User: The target is a DUF952 domain-containing protein from Streptomyces.

Target sequence: MPEPTPTPDPSLTPTPDPTTPILHLTERVLWDEARARGVYEMSTRGRTLQEEGFVHCSTAAQLPATAATFYADLDDLVVLVIDPALLGVPVRYEAARPGGEEFPHVYGPIPVAAVVEARAWPQA

Starting minibinder sequence: SKLEKFLISLKYQRIIDSYLKKGDIEGTEKWLNIFEELLEKYDFDPISQFSFAILKRKFEELKAQ

Computed backbone of the complex, before any changes:
Amino acid sequence: MPEPTPTPDPSLTPTPDPTTPILHLTERVLWDEARARGVYEMSTRGRTLQEEGFVHCSTAAQLPATAATFYADLDDLVVLVIDPALLGVPVRYEAARPGGEEFPHVYGPIPVAAVVEARAWPQA
Amino acid sequence: SKLEKFLISLKYQRIIDSYLKKGDIEGTEKWLNIFEELLEKYDFDPISQFSFAILKRKFEELKAQ
């Protein structure tokens, strides 16, 4: 009796498209400092890349909740639009808990050249 | 509020970082246990959960020296 050939479906959990932009909400002063240095080395509010090991980033859909949760008391915020193809360091989509919401994490410094747009948050 | 919880989380993170920098195993463990208990009791943001995991890994590395 022949065994059926398995038909795996690797698309059950979609792999992020490496050309899909990822977003990072930050304070304008930190972005200005990064532009002067050529690299962005912070993570989320109050934490550096060195402290966390990666830069906490967001998808477009995640950005409003990120702003409300971490930055509600601050003005003069910017959204960095990052082209992952220009990063040169790994991007991983990770959840804090199994089955939880996955967020993009950039495992290394973000070159300013990888930031294809910096726009005000909220947008005018 | 979610922001208030996050700012509390940052204060605990800074305390733990201070003990880690000093190499103080007992102080690090004390404050990690307090922070872990807080995270288990209340619904904290995912970034606080990631930061706890990273601080705990640094503590395990300190103990292994």

All structures and effects on binding are computed estimates, untested by experiment.

Is the version with Q13Y and F50L a better binder than the starting design?

Expert: No, it is predicted to be a poorer binder. Phe50, on the binder's third helix, rests against the target's Phe54, His56, Glu94, Ala95, Ala96 and His105, whereas leucine reaches only Phe54. On the first helix, binder Tyr13 touches target Glu51 but gives up glutamine's hydrogen bond to target Arg47. Either loss could matter, and the starting design remains the running best.

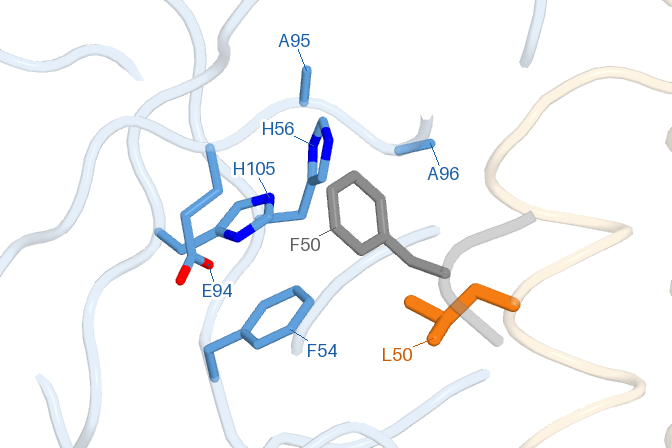
F50L is shown near target Phe54, His56 and His105, with the old side chain gray, the new one orange and target residues blue. In every panel, a dashed line is a polar contact in that particular model; the description keeps to bonds found in a majority of the models.

User: Classify the variant with I47V and Q49Y as affinity-enhancing, affinity-reducing or neutral.

Expert: It is predicted to be affinity-enhancing, and it becomes the running best. On the binder's third helix, Val47 keeps isoleucine's contacts with target Thr44, His56 and Phe70 despite being smaller. Binder position 49 moves from target Ala96 to Arg97, whose flat, charged group can pair well with an aromatic ring. Either substitution could supply the gain.

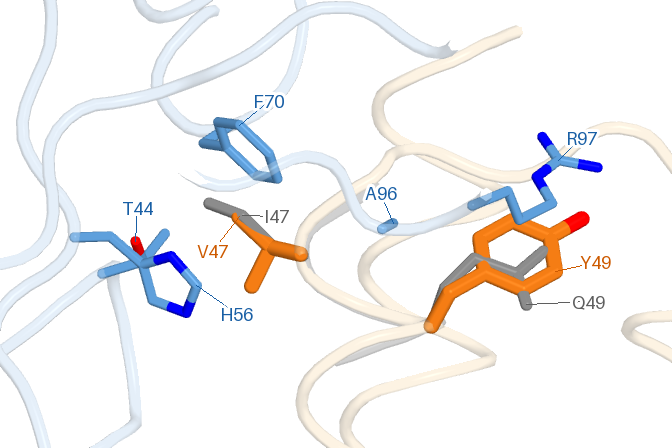
I47V and Q49Y are shown with target Thr44, His56, Phe70, Ala96 and Arg97.

User: Are R14K and I54V together likely to strengthen binding?

Expert: Yes, stronger binding is expected, and both are carried forward. Binder Arg14 hydrogen-bonds to the backbone of target Gly46, while lysine has no consistent partner in this model. Binder Val54 stays against target Glu52 but loses isoleucine's contact with target Phe54. These contacts do not explain the improvement.

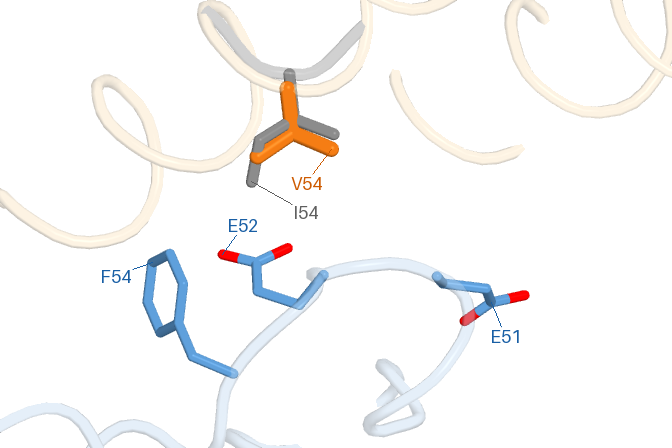
I54V is shown beside target Glu51, Glu52 and Phe54.

User: Evaluate P46D with A53G against the running best.

Expert: The variant probably matches it in modeled binding, so neither substitution is kept. Binder Asp46 retains proline's contact with target Phe103, touches target Ala96 and forms a salt bridge with target Arg97. It also lies near the target's negatively charged Glu101, which may cancel the benefit. Binder position 53 makes no lasting target contact as alanine or glycine.

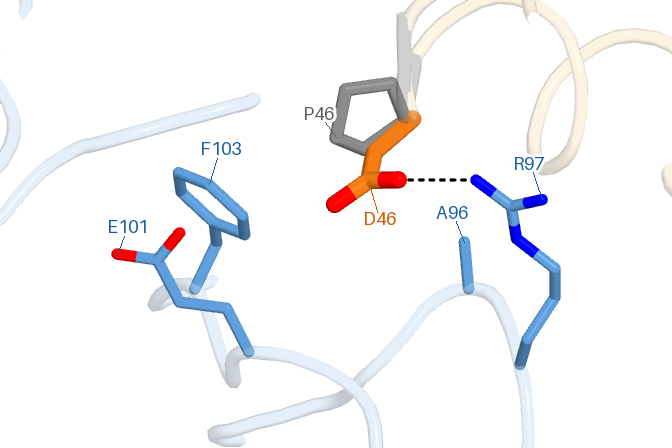
P46D is shown among target Ala96, Arg97, Glu101 and Phe103.

User: Does the version with Q13D and V54Y bind better than the running best?

Expert: No, it is modeled as a poorer binder and is set aside. Binder Asp13 turns the hydrogen bond with target Arg47 into a salt bridge. Binder Tyr54 spreads beyond target Glu52 to Glu51, Gly53 and the backbone of Gln50. Meanwhile, binder Phe50 loses target His56, and binder Lys58 loses its hydrogen bond to the target's Glu51 backbone. The new contacts may come at the expense of the surrounding fit.

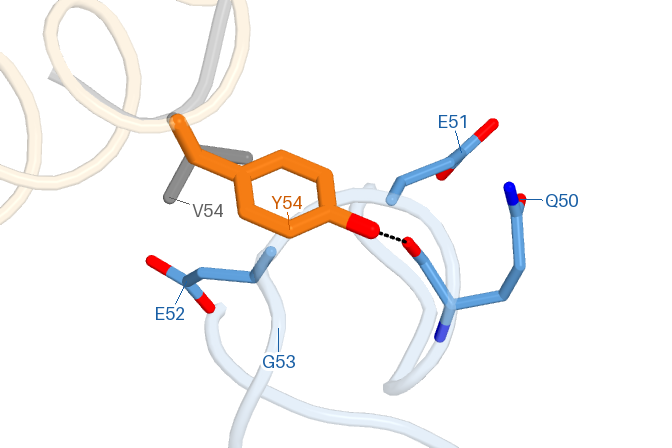
V54Y is shown with target Gln50, Glu51, Glu52 and Gly53.

User: Is F50D affinity-enhancing, affinity-reducing or neutral?

Expert: Affinity-enhancing, according to the prediction, so this variant is the new running best. Binder Asp50 keeps the ring's contacts with target Phe54, His56 and Ala96, lets go of Glu94 and Ala95, and now hydrogen-bonds to target His105. With two histidines, this part of the target seems to prefer a compact hydrogen-bond acceptor to a broad hydrophobic surface.

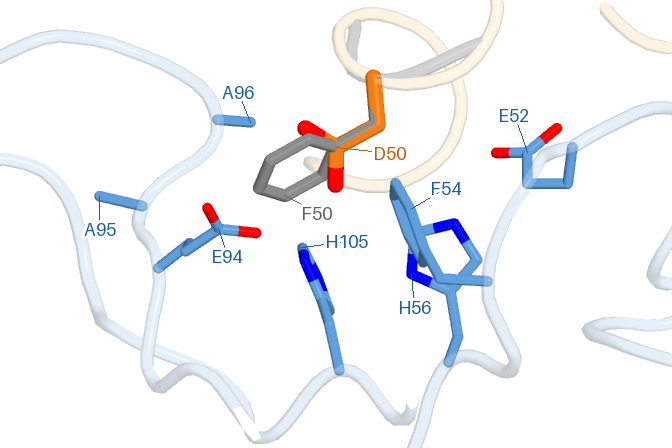
F50D is shown with target Phe54, His56, Ala96 and His105.

User: Is L10W with S51H likely to strengthen binding?

Expert: No, it is expected to weaken binding greatly, and the running best stands. Binder Leu10 lies against target Gly46 and Arg47, while tryptophan sits against target Arg45 instead. Binder His51 keeps serine's hydrogen bond to target Glu52 and adds one to target Arg47. However, binder Asp17 loses its salt bridge to that arginine. Binder Lys14, which engages target Gly46 and Glu51 in the running best, loses both. One or both larger residues may disturb this polar network.

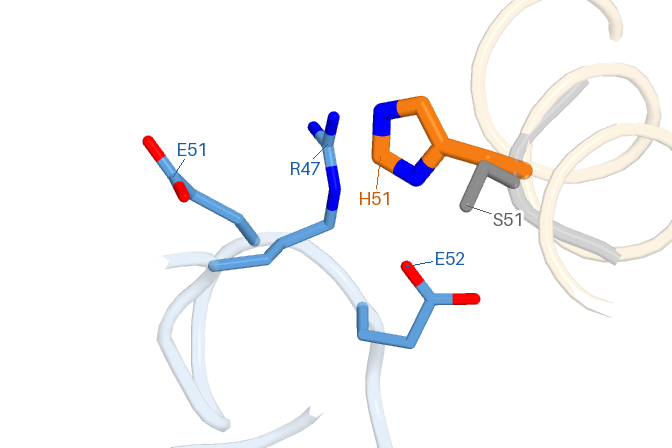
S51H is shown beside target Arg47, Glu51 and Glu52.

User: How does V47L compare with the running best?

Expert: It is predicted to underperform, so valine stays. Binder Leu47 meets the same target residues, Thr44, His56 and Phe70, but the hydrogen bond from binder Asp50 to target His105 disappears. Binder positions 47 and 50 are about one helical turn apart, so the longer side chain may nudge its neighbor out of alignment.

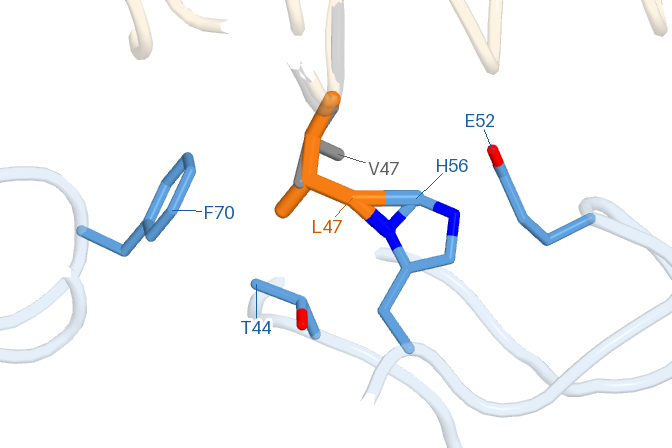
V47L is shown with target Thr44, Glu52, His56 and Phe70.

User: Is the variant with D43T and D45L a better binder than the running best?

Expert: No, its predicted binding is far poorer, so both aspartates stay in the binder's loop. Binder Asp43 forms a salt bridge with target Arg97 that threonine cannot replace. Binder Leu45 touches target Thr69 and Phe70, as aspartate does, but binder Lys2, Pro46 and Val47 each lose a contact. Removing the charges may cost both attraction and the loop's positioning.

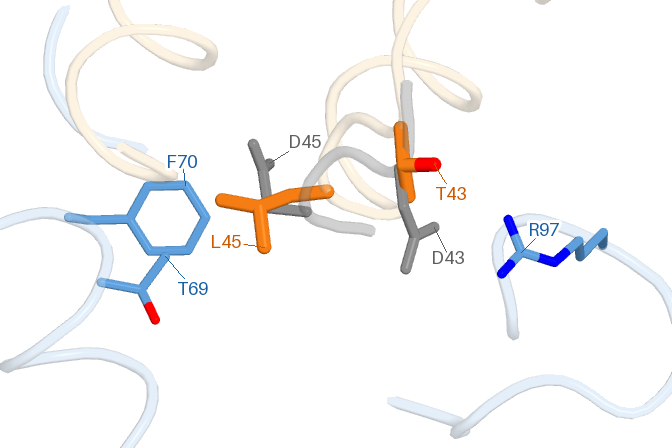
D43T and D45L are shown with target Thr69, Phe70 and Arg97.

User: Classify the effect of L3E with F6E on affinity.

Expert: The pair is computed to be strongly affinity-reducing and is dropped. On the binder's first helix, Leu3 lies against target Phe70 and Asp73, and Phe6 against target Arg45 and Phe70. With two glutamates, the binder cannot be placed reliably, so its new contacts are unknown. Charged side chains are plausibly a poor cover for the target's Phe70 ring.

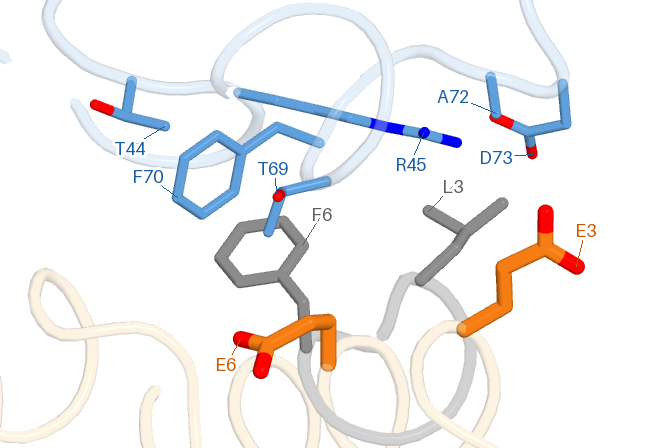
L3E and F6E are overlaid on the earlier design's pose, near target Arg45, Phe70 and Asp73.

User: Would L3F with D43H be likely to tighten binding?

Expert: No, weaker binding is predicted, and neither is kept. Binder Phe3 retains leucine's contacts with target Phe70 and Asp73 and adds Thr69 and Ala72, although binder Lys2 loses its hold on target Thr69. Binder His43 has no stable partner, so the salt bridge to target Arg97 is gone again. The extra packing apparently does not make up for these losses.

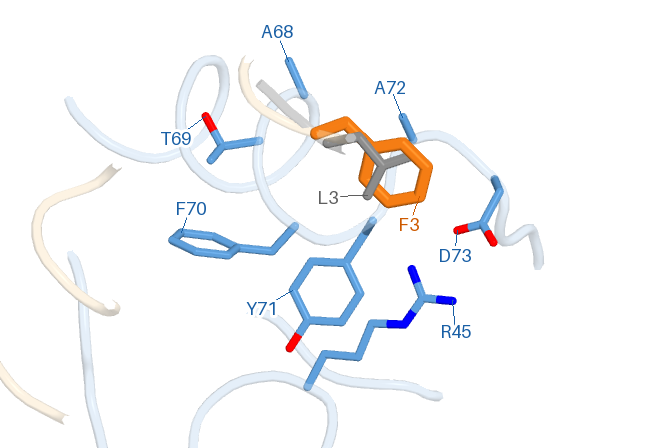
L3F is shown with target Thr69, Phe70, Ala72 and Asp73.

User: Evaluate how V47S with D50M affects the binder.

Expert: It is expected to fall far short of the running best, which stays unchanged. Binder Ser47 only grazes target Phe70, giving up valine's contacts with target Thr44 and His56. Binder Met50 touches target Phe54, Ala96 and His105 without aspartate's hydrogen bond. Binder Asp43 and Tyr49 also lose target Arg97. The central fit seems to loosen, though neither substitution can be blamed alone.

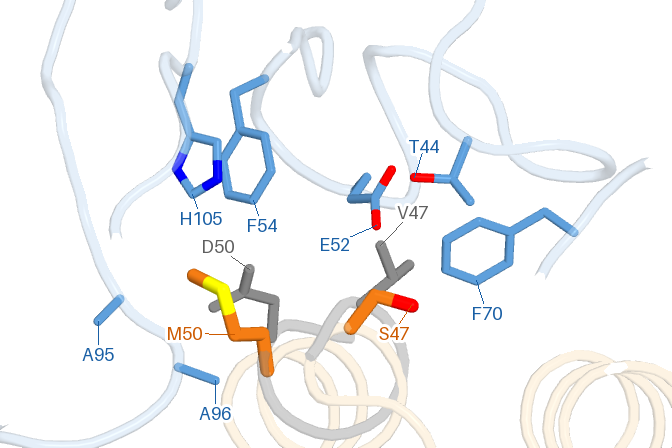
V47S and D50M are shown with target Thr44, Phe54, Phe70 and His105.

User: Do D45M and S51Y make a better binder than the running best?

Expert: No, the prediction is for a much poorer one, and the pair is discarded. Binder Met45 keeps the contacts with target Thr69 and Phe70. Binder Tyr51 leans on target Arg47 and loses serine's hydrogen bond to target Glu52. The salt bridges from binder Asp17 to target Arg47 and from binder Asp43 to target Arg97 both break. As with histidine, a ring at binder position 51 may crowd the polar contacts, but the loop substitution could also contribute.

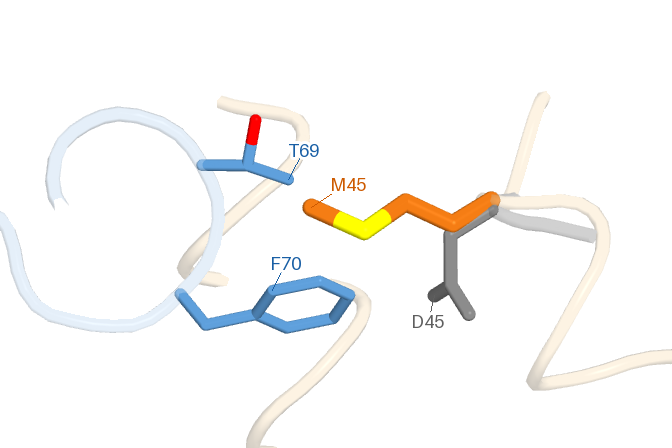
D45M is shown near target Thr69 and Phe70, with the old binder overlaid on the new pose.

User: Does D50Y count as affinity-enhancing, affinity-reducing or neutral?

Expert: It is strongly affinity-reducing in the model, so aspartate stays. Binder Tyr50 packs widely and hydrogen-bonds to the backbone of target Glu94, Ala95 and Ala96. It still touches target His105 but loses aspartate's hydrogen bond to it. That particular bond, or aspartate's size and charge, seems to matter more than the extent of contact.

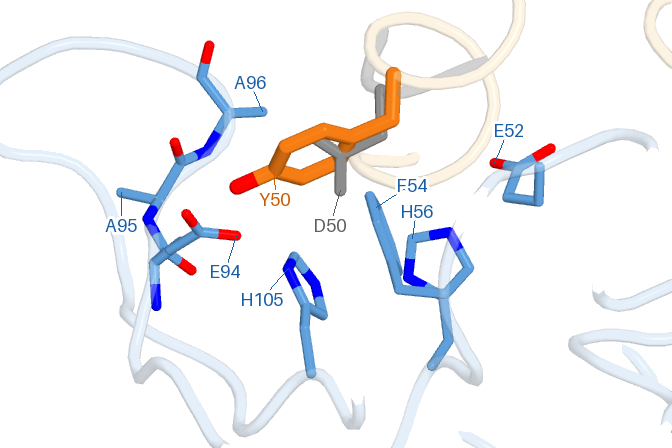
D50Y is shown with target Phe54, His56, Glu94, Ala95, Ala96 and His105.

User: Are F6Y and P46H likely to strengthen binding?

Expert: Yes, they are predicted to, and the variant becomes the running best. Binder Tyr6 preserves phenylalanine's packing against target Arg45 and Phe70 and adds a hydrogen bond to that arginine's backbone. Binder His46 keeps proline's contact with target Phe103 and also reaches target Phe70. Each adds an interaction while keeping the old ones, which may explain their joint gain.

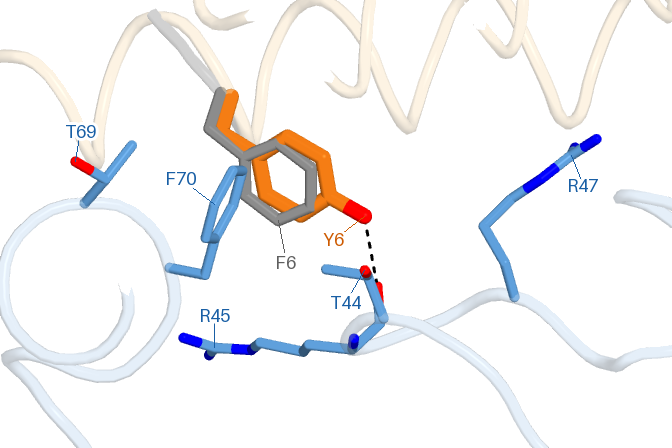
F6Y is shown with target Thr44, Arg45 and Phe70.

User: Assess V47P with V54T against the running best.

Expert: It is predicted to underperform by a wide margin and is not kept. Binder Pro47 touches the same target residues as valine, and binder Thr54 trades packing against target Glu52 for a hydrogen bond to its backbone. Binder His46 shifts from target Phe70 to Ala96, and binder Asp50 loses target His56. Proline's constrained backbone may distort the start of the third helix, though its effect is not isolated here.

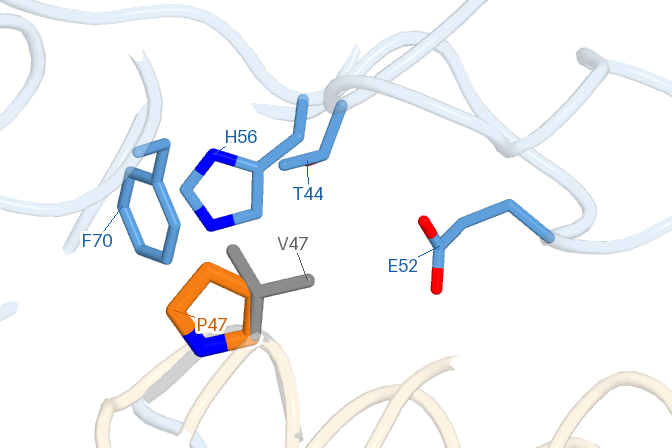
V47P is shown with target Thr44, Glu52, His56 and Phe70.

User: Is the version with K2Y and Y6E a better binder than the running best?

Expert: No, it is computed to bind far more poorly, and the running best holds. Before the substitutions, binder Lys2 touches target Thr69, and binder Tyr6 engages target Arg45 and Phe70. The variant has no trustworthy bound arrangement, so its contacts cannot be read. Both variants with glutamate at binder position 6 behave this way, suggesting that the ring matters, although each carries a second substitution.

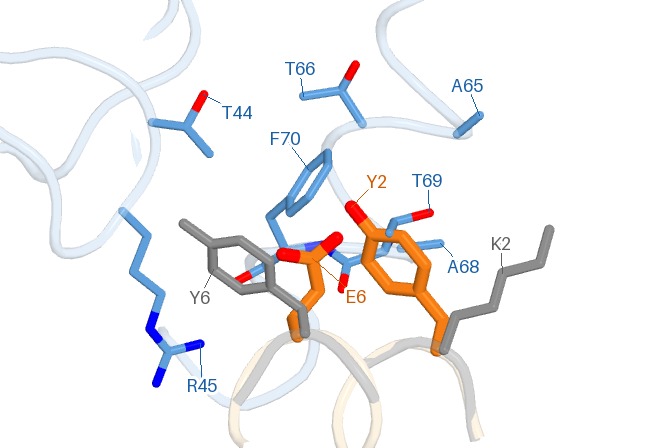
K2Y and Y6E are overlaid on the earlier design's pose, near target Arg45, Thr69 and Phe70.

User: Which design is best overall?

Expert: The one carrying F6Y, R14K, P46H, I47V, Q49Y, F50D and I54V. It is predicted to bind far better than the starting design, and its interface is modeled with confidence.

Final sequence: SKLEKYLISLKYQKIIDSYLKKGDIEGTEKWLNIFEELLEKYDFDHVSYDSFAVLKRKFEELKAQ

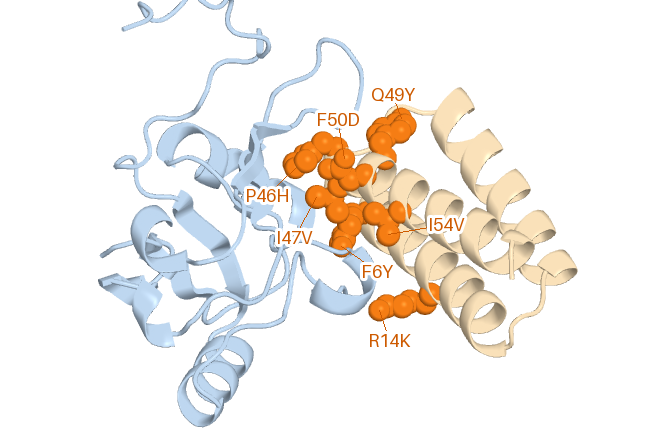
The whole final complex is shown with the target pale blue, the binder pale orange and side chains that differ from the start as orange spheres.

User: What does this target want from a binder?

Expert: The predictions favor compact residues on the binder's third helix: Val47 against target Thr44, His56 and Phe70, and Asp50 hydrogen-bonded to target His105. Single substitutions support both choices.

The other preferences come from paired substitutions and are less certain. On the binder's first helix, they point to Leu3 and an aromatic residue such as Tyr6 covering target Phe70, with Leu10 beside target Arg47. In the binder's loop and third helix, they favor keeping Asp43 and Asp45, with His46 against target Phe103, Tyr49 against target Arg97, and small Ser51 and Val54 beside target Glu52.

The predictions argue against glutamate at binder position 6, leucine, serine or proline at 47, bulky residues at 50 or 51, and breaking the salt bridges to target Arg47 and Arg97. Added contacts appear most useful when they leave these interactions intact.